# Designing a minibinder for a bacterial ribosomal protein N-acetylase

Target, a bacterial acetyltransferase (ribosomal protein N-acetylase): MDISLELVSEKNAHEIYNFEIENRAYFEETLPSRGDEYYKTEIFYKIIKEIIEEQKCGQCYMYIIRDKSGKMVGRVNFFSIRNDETRTAELGYRIGKNENGKGYATEAVRMALEKGFKYYKFRRIEAGTSLDNRGSQRVLEKNGFVMTKRIENDMDVNGKWVDSLVFEKIMA

Starting binder: MEDLSAFKNYSDKSLEVIEELAKFYKDNEDYRRRLIKFIADLSDGDEEKAEALARLLKRAYFSDPQSVQHIISKHEEKK

Computed backbone of the complex, before any changes:
């Protein structure tokens, strides 16, 4: 399967906005809402500008996932980077409602890990997912992550507290 | 309405970042209070550190809002 990762930029900002609007209800079924402010155009594009500058300083690296036709199908991000000797980053991803079950998540995470370990020189990459999200757990397991702990009542999803699982992968 | 007294002597730029982040949680008072407390506790009066923490939470928020909750929960669990 042929996907590509493209760094967030001014050129792809509009696609990200449309993706977030189109998938809002779907993501809010199982994940905390960002609330309404995020979806105001001026607020969203201010965030994009800040993210672009922070990428230049090595504080995050955020990508869109494109399929073979060039369509945006998801996001994969390094959003919490420790630049001390631990060189640890947190990885997150999400796939659009209509793009699930096609192997995009597993492949995007594999490609992100390659960038993270080989290009960005991270020594450790962490990822979290809910106890109830077996699909995400399997994506991480297929990419060689190992579960290290469970955090009880880690997040509130629509008034229901759910446990999270913390996974890690260490530079080999 | 927002209690930012811990940051009252900070520059306008630092306060703006913290206020913008708090505004994303204006309809969730519990999380707004917890994120303000998180910044205040970890920055311990250091304005530059408080701004950096607020920007860290904004990056997590843009990436995936559950990451904000995760970061705050990990801090609170250590107590």
């Amino acid at each position: 399967m042929d996907i590509s990762l493209e760094l967030v930029s001014e050129k792809n900002a509009h696609e990200i906005y449309n993706f977030e609007i189109e998938n809002r209800a779907y993501f809010e079924e199982t994940l905390p809402s960002r609330g309404d402010e995020y979806y105001k155009t001026e607020i969203f594009y201010k965030i994009i500008k800040e993210i672009i500058e922070e990428q230049k300083c090595g504080q995050c690296y955020m990508y869109i996932i494109r399929d073979k036709s060039g369509k945006m199908v998801g996001r994969v991000n390094f959003f919490s980077i420790r630049n001390d000797e631990t060189r640890t980053a947190e990885l997150g991803y999400r796939i659009g409602k209509n793009e699930n079950g096609k192997g995009y998540a597993t492949e995007a995470v594999r490609m992100a890990l390659e960038k993270g370990f080989k290009y960005y020189k991270f020594r450790r990459i962490e990822a979290g997912t809910s106890l109830d999200n077996r699909g995400s757990q399997r994506v991480l397991e297929k990419n060689g992550f190992v579960m290290t702990k469970r955090i009880e009542n880690d997040m509130d999803v629509n008034g229901k507290w759910v446990d999270s699982l913390v996974f890690e992968k260490i530079m080999a | 309405m927002e209690d930012l007294s811990a940051f009252k002597n900070y520059s306008d730029k630092s306060l703006e970042v913290i206020e913008e982040l708090a505004k994303f949680y204006k309809d969730n008072e519990d999380y707004r209070r917890r994120l303000i407390k998180f910044i205040a506790d970890l920055s311990d009066g250091d304005e530059e550190k408080a701004e950096a923490l607020a920007r860290l939470l904004k990056r997590a928020y843009f990436s995936d809002p559950q990451s904000v909750q995760h970061i705050i929960s990990k801090h609170e669990e250590k107590k």

All structures and outcomes described here come from model predictions, not from experiments.

## Helices 1 and 3 against the target's helical face

What happens when the binder's Phe24, in helix 1, changes to Leu and its Arg55, in helix 3, to Lys?

Result: Predicted affinity increases, and this mutant becomes the incumbent, the design that subsequent mutants build on and are compared with. Phe24 lay against the target's Glu37, Ile43 and Ile47, whereas the smaller Leu keeps only Ile47. Lys55, like Arg, merely grazes target Glu54. The binder's Lys26 and Lys58 settle against target Glu37 and Ile47, respectively, while its Arg59 loses a hydrogen bond to target Gln59. Leu may let its neighbours sit closer, but neither mutation is isolated.

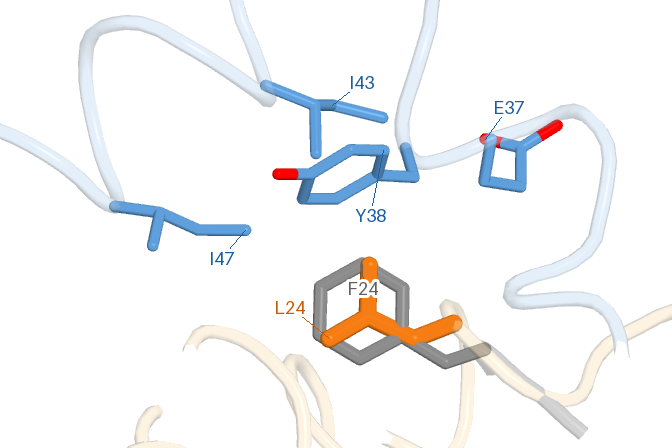
Phe24 to Leu, with the old side chain in gray, the new one in orange, and target Glu37, Tyr38, Ile43 and Ile47 in blue. The close-ups each come from a single predicted structure, whose polar contacts are dashed; the text counts only contacts that most of the models share.

How does the binder respond to Arg59 to Ile and Tyr61 to His in helix 3, with Pro65 to Tyr in helix 4?

Result: It is predicted to bind far worse. Ile59 stays against target Ile51 and Cys60 but cannot form Arg's salt bridge with Glu54. His61 preserves Tyr's contacts, while Tyr65 leaves target Arg34 for Gly128 and Thr129. The binder's Ser63 also loses its hydrogen bond to target Asn77, so both lost charge and added bulk may contribute.

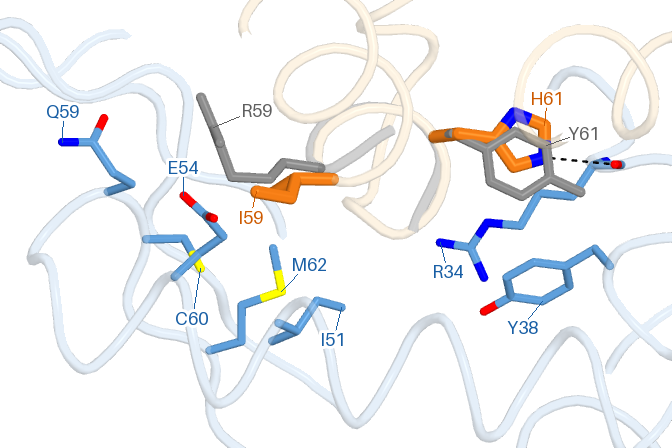
Arg59 to Ile and Tyr61 to His near target Arg34, Tyr38, Ile51 and Glu54.

What follows from Glu20 to Asn and Leu24 to Tyr in helix 1, with Asp64 to Ser in the loop after helix 3?

Result: The combination is predicted to be highly deleterious, and no reliable binding arrangement emerges. Asn cannot reproduce Glu20's salt bridge to target Lys46, and Tyr brings a larger, more polar side chain toward Ile47. Asp64 had only brushed the target around Arg94. Which change matters most is unresolved.

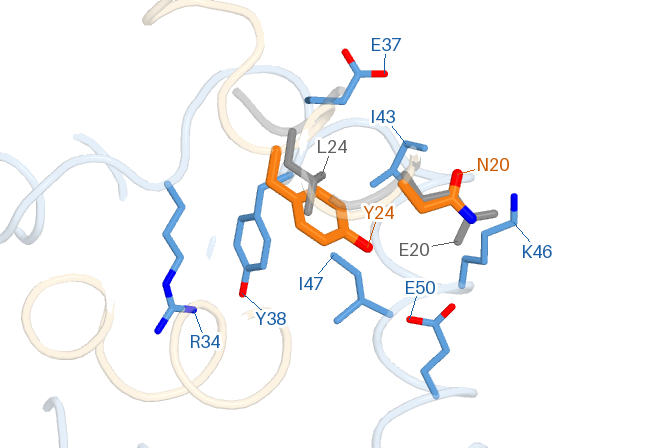
Leu24 to Tyr and Glu20 to Asn near target Ile43, Lys46 and Ile47.

What is the effect of Glu20 to Leu, Arg59 to Tyr and Tyr61 to His?

Result: The modelled interaction gets much weaker. Leu20 hardly reaches target Lys46, and Tyr59, despite reaching Met62, trades the Glu54 salt bridge for a hydrogen bond. His61 keeps a backbone hydrogen bond to target Arg34 but no longer rests against Arg34 or Tyr38. The loss may be spread across these sites.

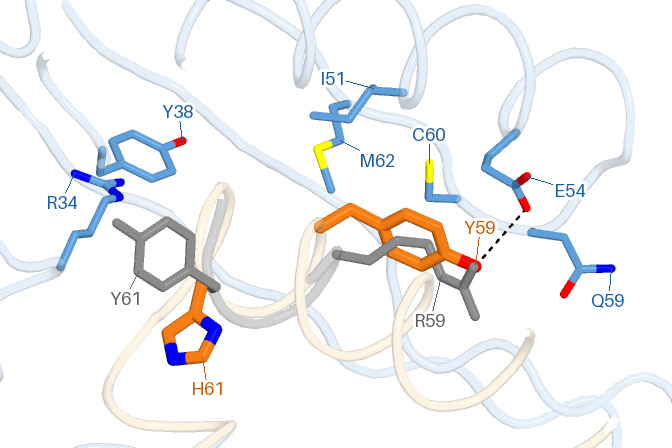
Arg59 to Tyr and Tyr61 to His beside target Arg34, Tyr38, Glu54 and Met62.

## Helices 3 and 4 along the target's strands

How do Ser67 to Asp and Glu77 to Arg, both in helix 4, affect the binder?

Result: Predicted affinity decreases sharply, and the model cannot place the binder with confidence. Ser67 had touched target Phe79, while Glu77 only skimmed Ile151. These sparse contacts do not explain the loss.

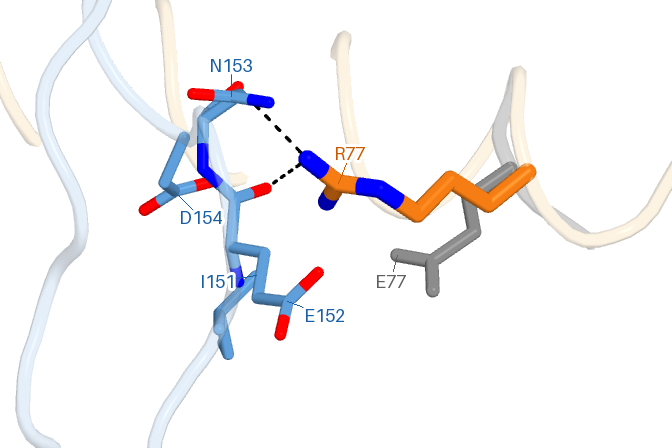
Glu77 to Arg beside target Ile151, Glu152, Asn153 and Asp154.

What if Glu77 to Arg is paired with Ser63 to Asn, at the end of helix 3?

Result: This pair is predicted to be severely damaging, leaving the binder's position uncertain. Ser63 had nestled against target Met62, Asn77 and Phe79 and hydrogen-bonded to Asn77. Asn can form hydrogen bonds too, so the old contacts offer no clear explanation.

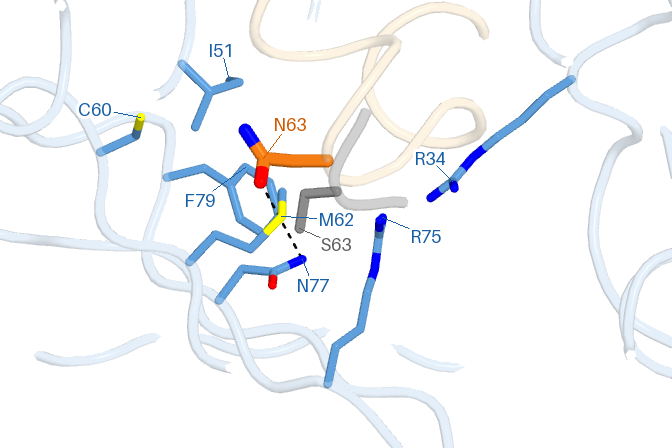
Ser63 to Asn among target Arg34, Met62, Asn77 and Phe79.

How does the binder fare with Lys26 to Arg in the loop after helix 1, plus Lys55 to Asn and Phe62 to Thr in helix 3?

Result: The mutant is predicted to bind far worse and has no dependable placement. Phe62 had filled a largely hydrophobic pocket lined by target Tyr38, Phe44, Ile47, Ile48, Ile51, Met62 and Arg75. Small, polar Thr is the likeliest cause, since Arg26 retains the charge that paired with target Glu37 and Lys55 made little contact.

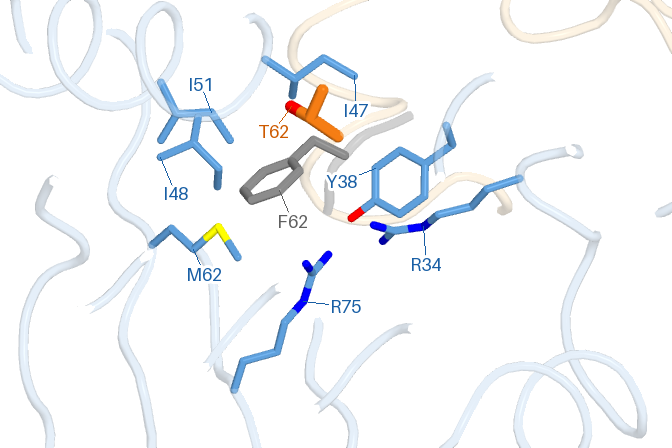
Phe62 to Thr amid target Tyr38, Ile47, Ile48, Ile51 and Met62.

What comes of Arg59 to Glu, together with Gln66 to His and Lys74 to Ile in helix 4?

Result: A large decrease in affinity is predicted. Glu59 puts a negative charge beside target Glu54, probably turning attraction into repulsion, and the binder's Glu16 loses its salt bridge to target Lys46. His66 keeps Gln's contacts with target Pro32 and Met155, and Ile74 only brushes Ile151.

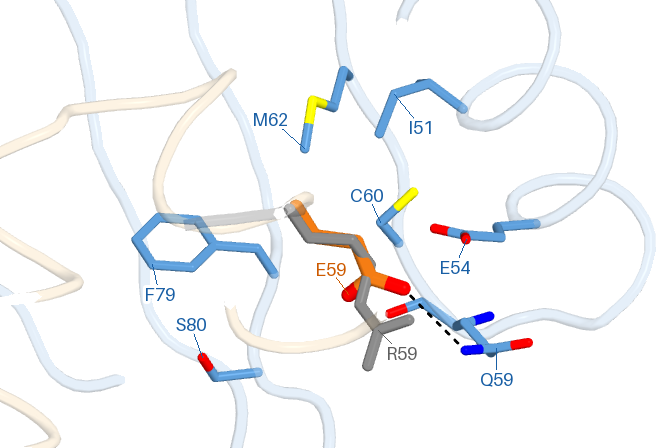
Arg59 to Glu near target Ile51, Glu54 and Cys60.

What do Lys58 to Arg, Arg59 to His and Phe62 to Leu do to helix 3's interface?

Result: The modelled interaction gets far weaker, with no convincing complex. Arg58 retains the charge that paired with target Glu50, but the mostly neutral His59 is a poor salt-bridge partner for Glu54. Leu62, although hydrophobic, may not fill the pocket as Phe does.

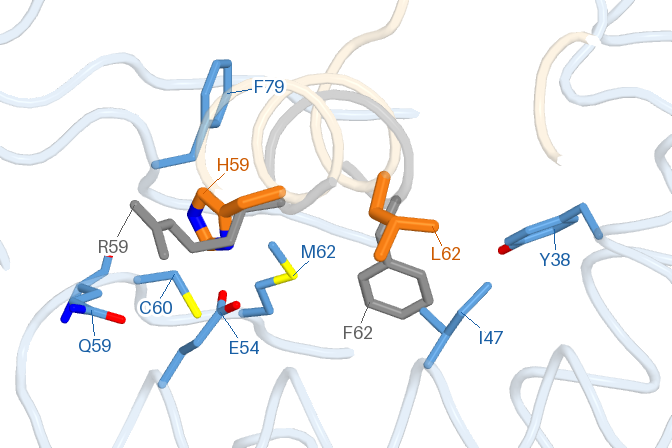
Phe62 to Leu and Arg59 to His near target Tyr38, Ile47, Glu54 and Met62.

What happens when Pro65 and His70, in helix 4, both change to Ala?

Result: The mutations are predicted to be strongly deleterious, and the binding arrangement becomes uncertain. Pro65 had rested on target Arg34, and its rigid ring may help start the helix. Ala offers neither that ring nor the side-chain hydrogen bonding available to His70, which engaged target Asp154.

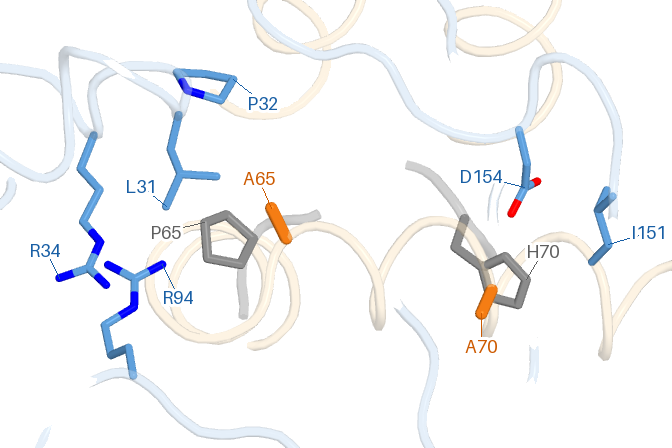
His70 to Ala and Pro65 to Ala near target Pro32, Arg34 and Asp154.

What is the outcome of Arg59 to Gln and Ala60 to Lys in helix 3, with Lys74 to Ile?

Result: Predicted affinity decreases greatly, despite new contacts. Gln59 hydrogen-bonds to target Glu54 and nearby backbone, Lys60 bonds with Ser80 and Glu90, and Ile74 meets Ile151. However, Arg59's salt bridge and its contact with target Ile51 disappear, and the binder's Phe62 loses touch with Phe44. The additions apparently cannot offset these losses.

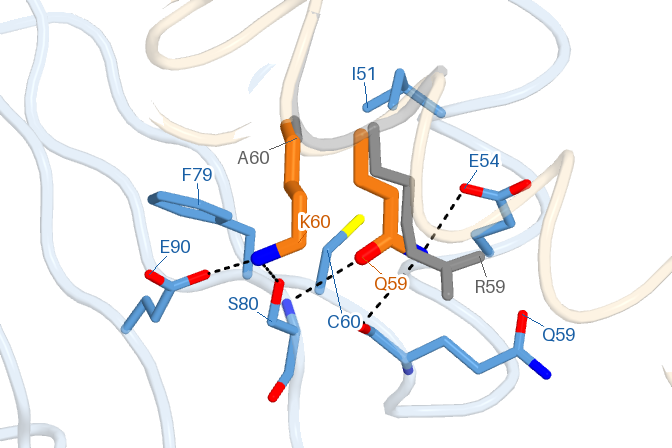
Arg59 to Gln and Ala60 to Lys beside target Glu54, Phe79, Ser80 and Glu90.

## Helix 1 and the surface around the target's Phe79

How does the binder respond to Glu20 to Leu, Ser63 to Asn and, in helix 4, Ser73 to Asn?

Result: The combination is predicted to be beneficial and becomes the incumbent. Leu20 gives up the salt bridge to lie against target Ile43 and Lys46, also removing a negative charge near Glu50. The binder's Lys23 now meets Ile43 too. Asn63 loses touch with target Met62 but keeps the hydrogen bond to Asn77, and Asn73 keeps the one to Asp154's backbone. Leu20 and Asn63 each appeared in a rejected mutant, so their effects may depend on the accompanying mutations.

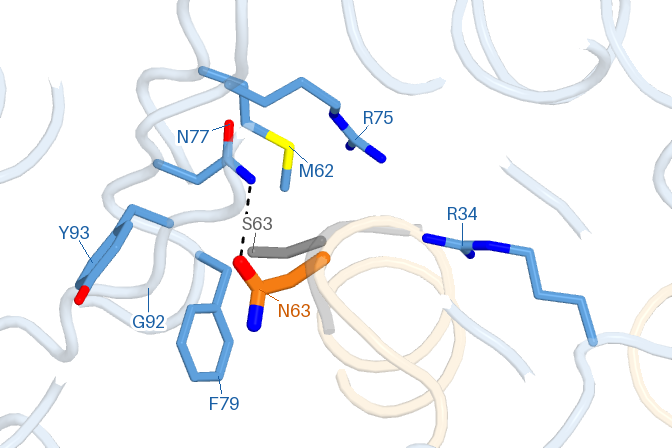
Ser63 to Asn beside target Arg34, Arg75, Asn77 and Phe79.

What follows from Lys23 to Pro in helix 1 and Pro65 to Gly?

Result: The mutant is predicted to bind much worse, and the model settles on no trustworthy arrangement. Pro23 may distort the helix where Lys touched target Glu37 and Ile43. Gly65 replaces the rigid ring beside target Arg34 with a flexible backbone.

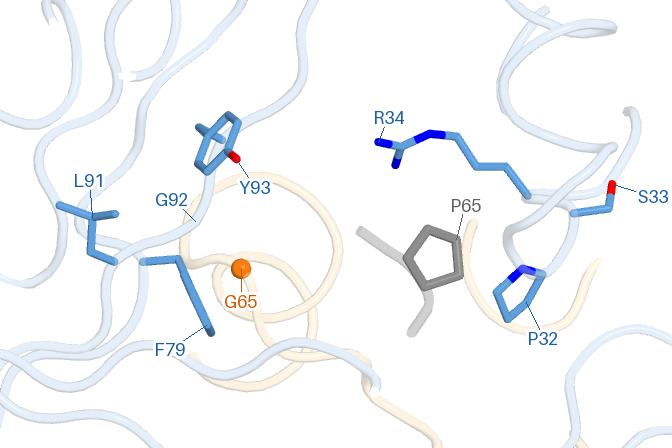
Pro65 to Gly, with the mutant laid onto the earlier design's pose, near target Pro32, Ser33 and Arg34.

What is the effect of Asp27 to Asn, in the loop after helix 1, with Ser67 to Ile?

Result: The pair is predicted to be very damaging. Asn27 removes a like charge near target Asp36, which should be favorable. Ile67 still touches target Phe79, but the binder's Ala60 no longer does. A side chain branched next to the backbone may fit poorly here, although this is not isolated.

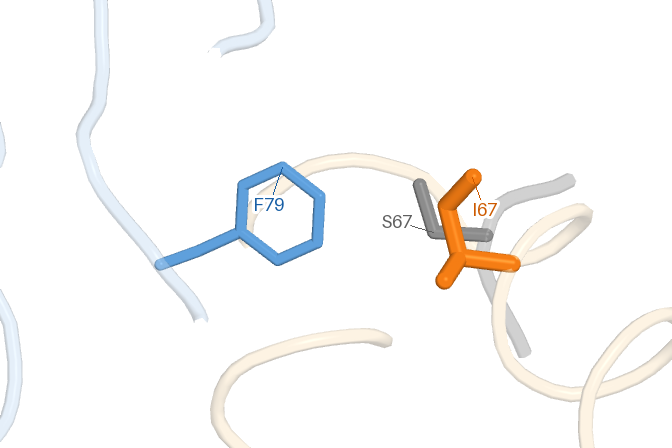
Ser67 to Ile beside target Phe79.

How do Leu20 to Tyr, Lys23 to Arg and Ser67 to Val fare?

Result: The modelled interaction weakens markedly, with no secure placement of the binder. Tyr20 and Arg23 add bulk near target Ile43, which both original residues touched. Val67 branches like Ile, consistent with an awkward fit against target Phe79, but any of these changes could contribute.

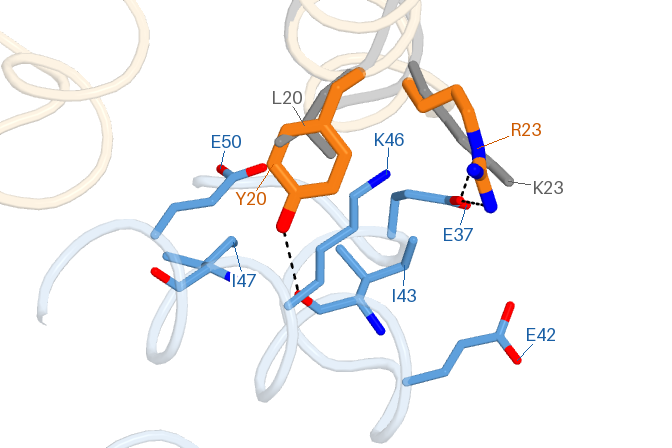
Leu20 to Tyr and Lys23 to Arg near target Glu37, Ile43 and Lys46.

## Helix 4 and the edges of the interface

What comes of Glu16 to Gln in helix 1, with Ser67 to Glu and Gln69 to Asp in helix 4?

Result: The mutations are predicted to be neutral, so the incumbent stays. Gln16 loses the salt bridge to target Lys46 but also the like-charge pairing with Glu50. Glu67 keeps contact with target Phe79 while approaching the negative Glu90, and Asp69 lets go of Pro32. Either these contacts matter little or their effects cancel.

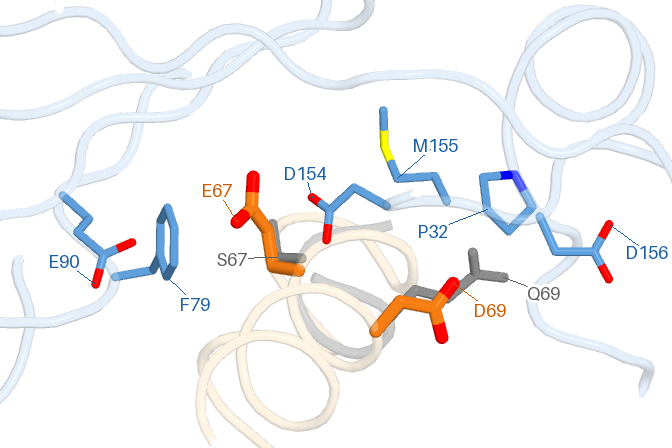
Gln69 to Asp and Ser67 to Glu near target Pro32, Phe79, Glu90 and Asp156.

What happens with Lys58 to Leu in helix 3, Ser67 to Asp and Glu77 to Arg?

Result: This mutant is predicted to bind better and becomes the incumbent. Leu58 gives up salt bridges to target Glu50 and Glu54 for hydrophobic contact with Ile47, while the binder's Lys55 now pairs with Glu54. Asp67 stays against target Phe79. Arg77 forms a salt bridge with target Asp154 and a hydrogen bond to Asn153's backbone. Asp67 and Arg77 were predicted to be severely damaging as a pair earlier, so their value seems to depend on Leu58, the previously adopted Leu20, Asn63 and Asn73, or some combination.

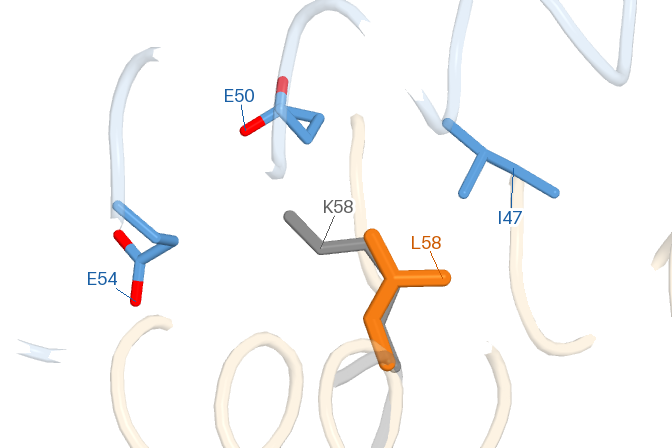
Lys58 to Leu beside target Ile47, Glu50 and Glu54.

What do Lys23 to Leu and Gln66 to Ser change?

Result: Both together are predicted to be tolerated, with essentially unchanged affinity, and the incumbent remains. Leu23 keeps the contacts with target Glu37 and Ile43, suggesting that Lys contributes mainly through its hydrocarbon stem. Ser66 still touches target Pro32 and Met155.

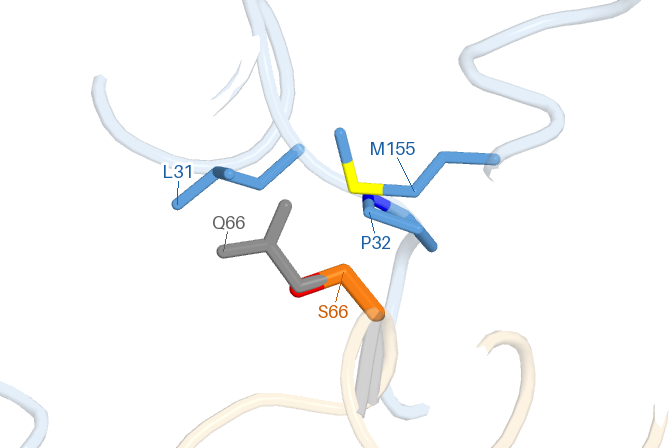
Gln66 to Ser near target Leu31, Pro32 and Met155.

## The complete interface

The best design overall carries Leu20, Leu24, Lys55, Leu58, Asn63, Asp67, Asn73 and Arg77. It is predicted to bind far better than the starting binder, with a confidently modelled interface.

Final binder: MEDLSAFKNYSDKSLEVIELLAKLYKDNEDYRRRLIKFIADLSDGDEEKAEALAKLLLRAYFNDPQDVQHIINKHERKK

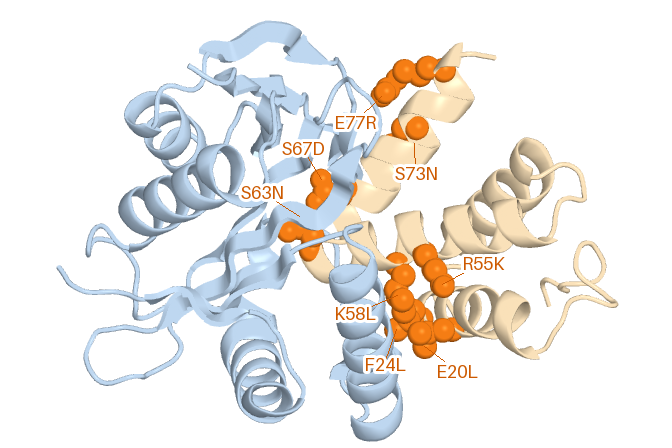
The final complex, with the target in pale blue, the binder in pale orange and side chains that differ from the start as orange spheres.

The predictions favor a binder with Phe62 in the target's hydrophobic pocket, Arg59 paired with target Glu54, and Tyr61 and Pro65 against target Arg34. Every mutant altering one of these is predicted to bind far worse, although each carries other mutations too.

Around that core, the predictions favor Leu at binder positions 20, 24 and 58, against the target helix bearing Ile43 and Ile47, and a small polar residue at 63 to hydrogen-bond with target Asn77. Ser, Asp or Glu can sit at 67, depending on context. His70, Asn73 and Arg77 supply hydrogen bonds and positive charge around target Asp154. Binder positions 16, 23, 66 and 69 appear more forgiving.

The predicted liabilities, all inferred from combined mutations, are a smaller residue at 62, loss or reversal of charge at 59, replacement of Pro65, Ile or Val at 67, and Tyr at 20 or 24 or Pro at 23 in helix 1.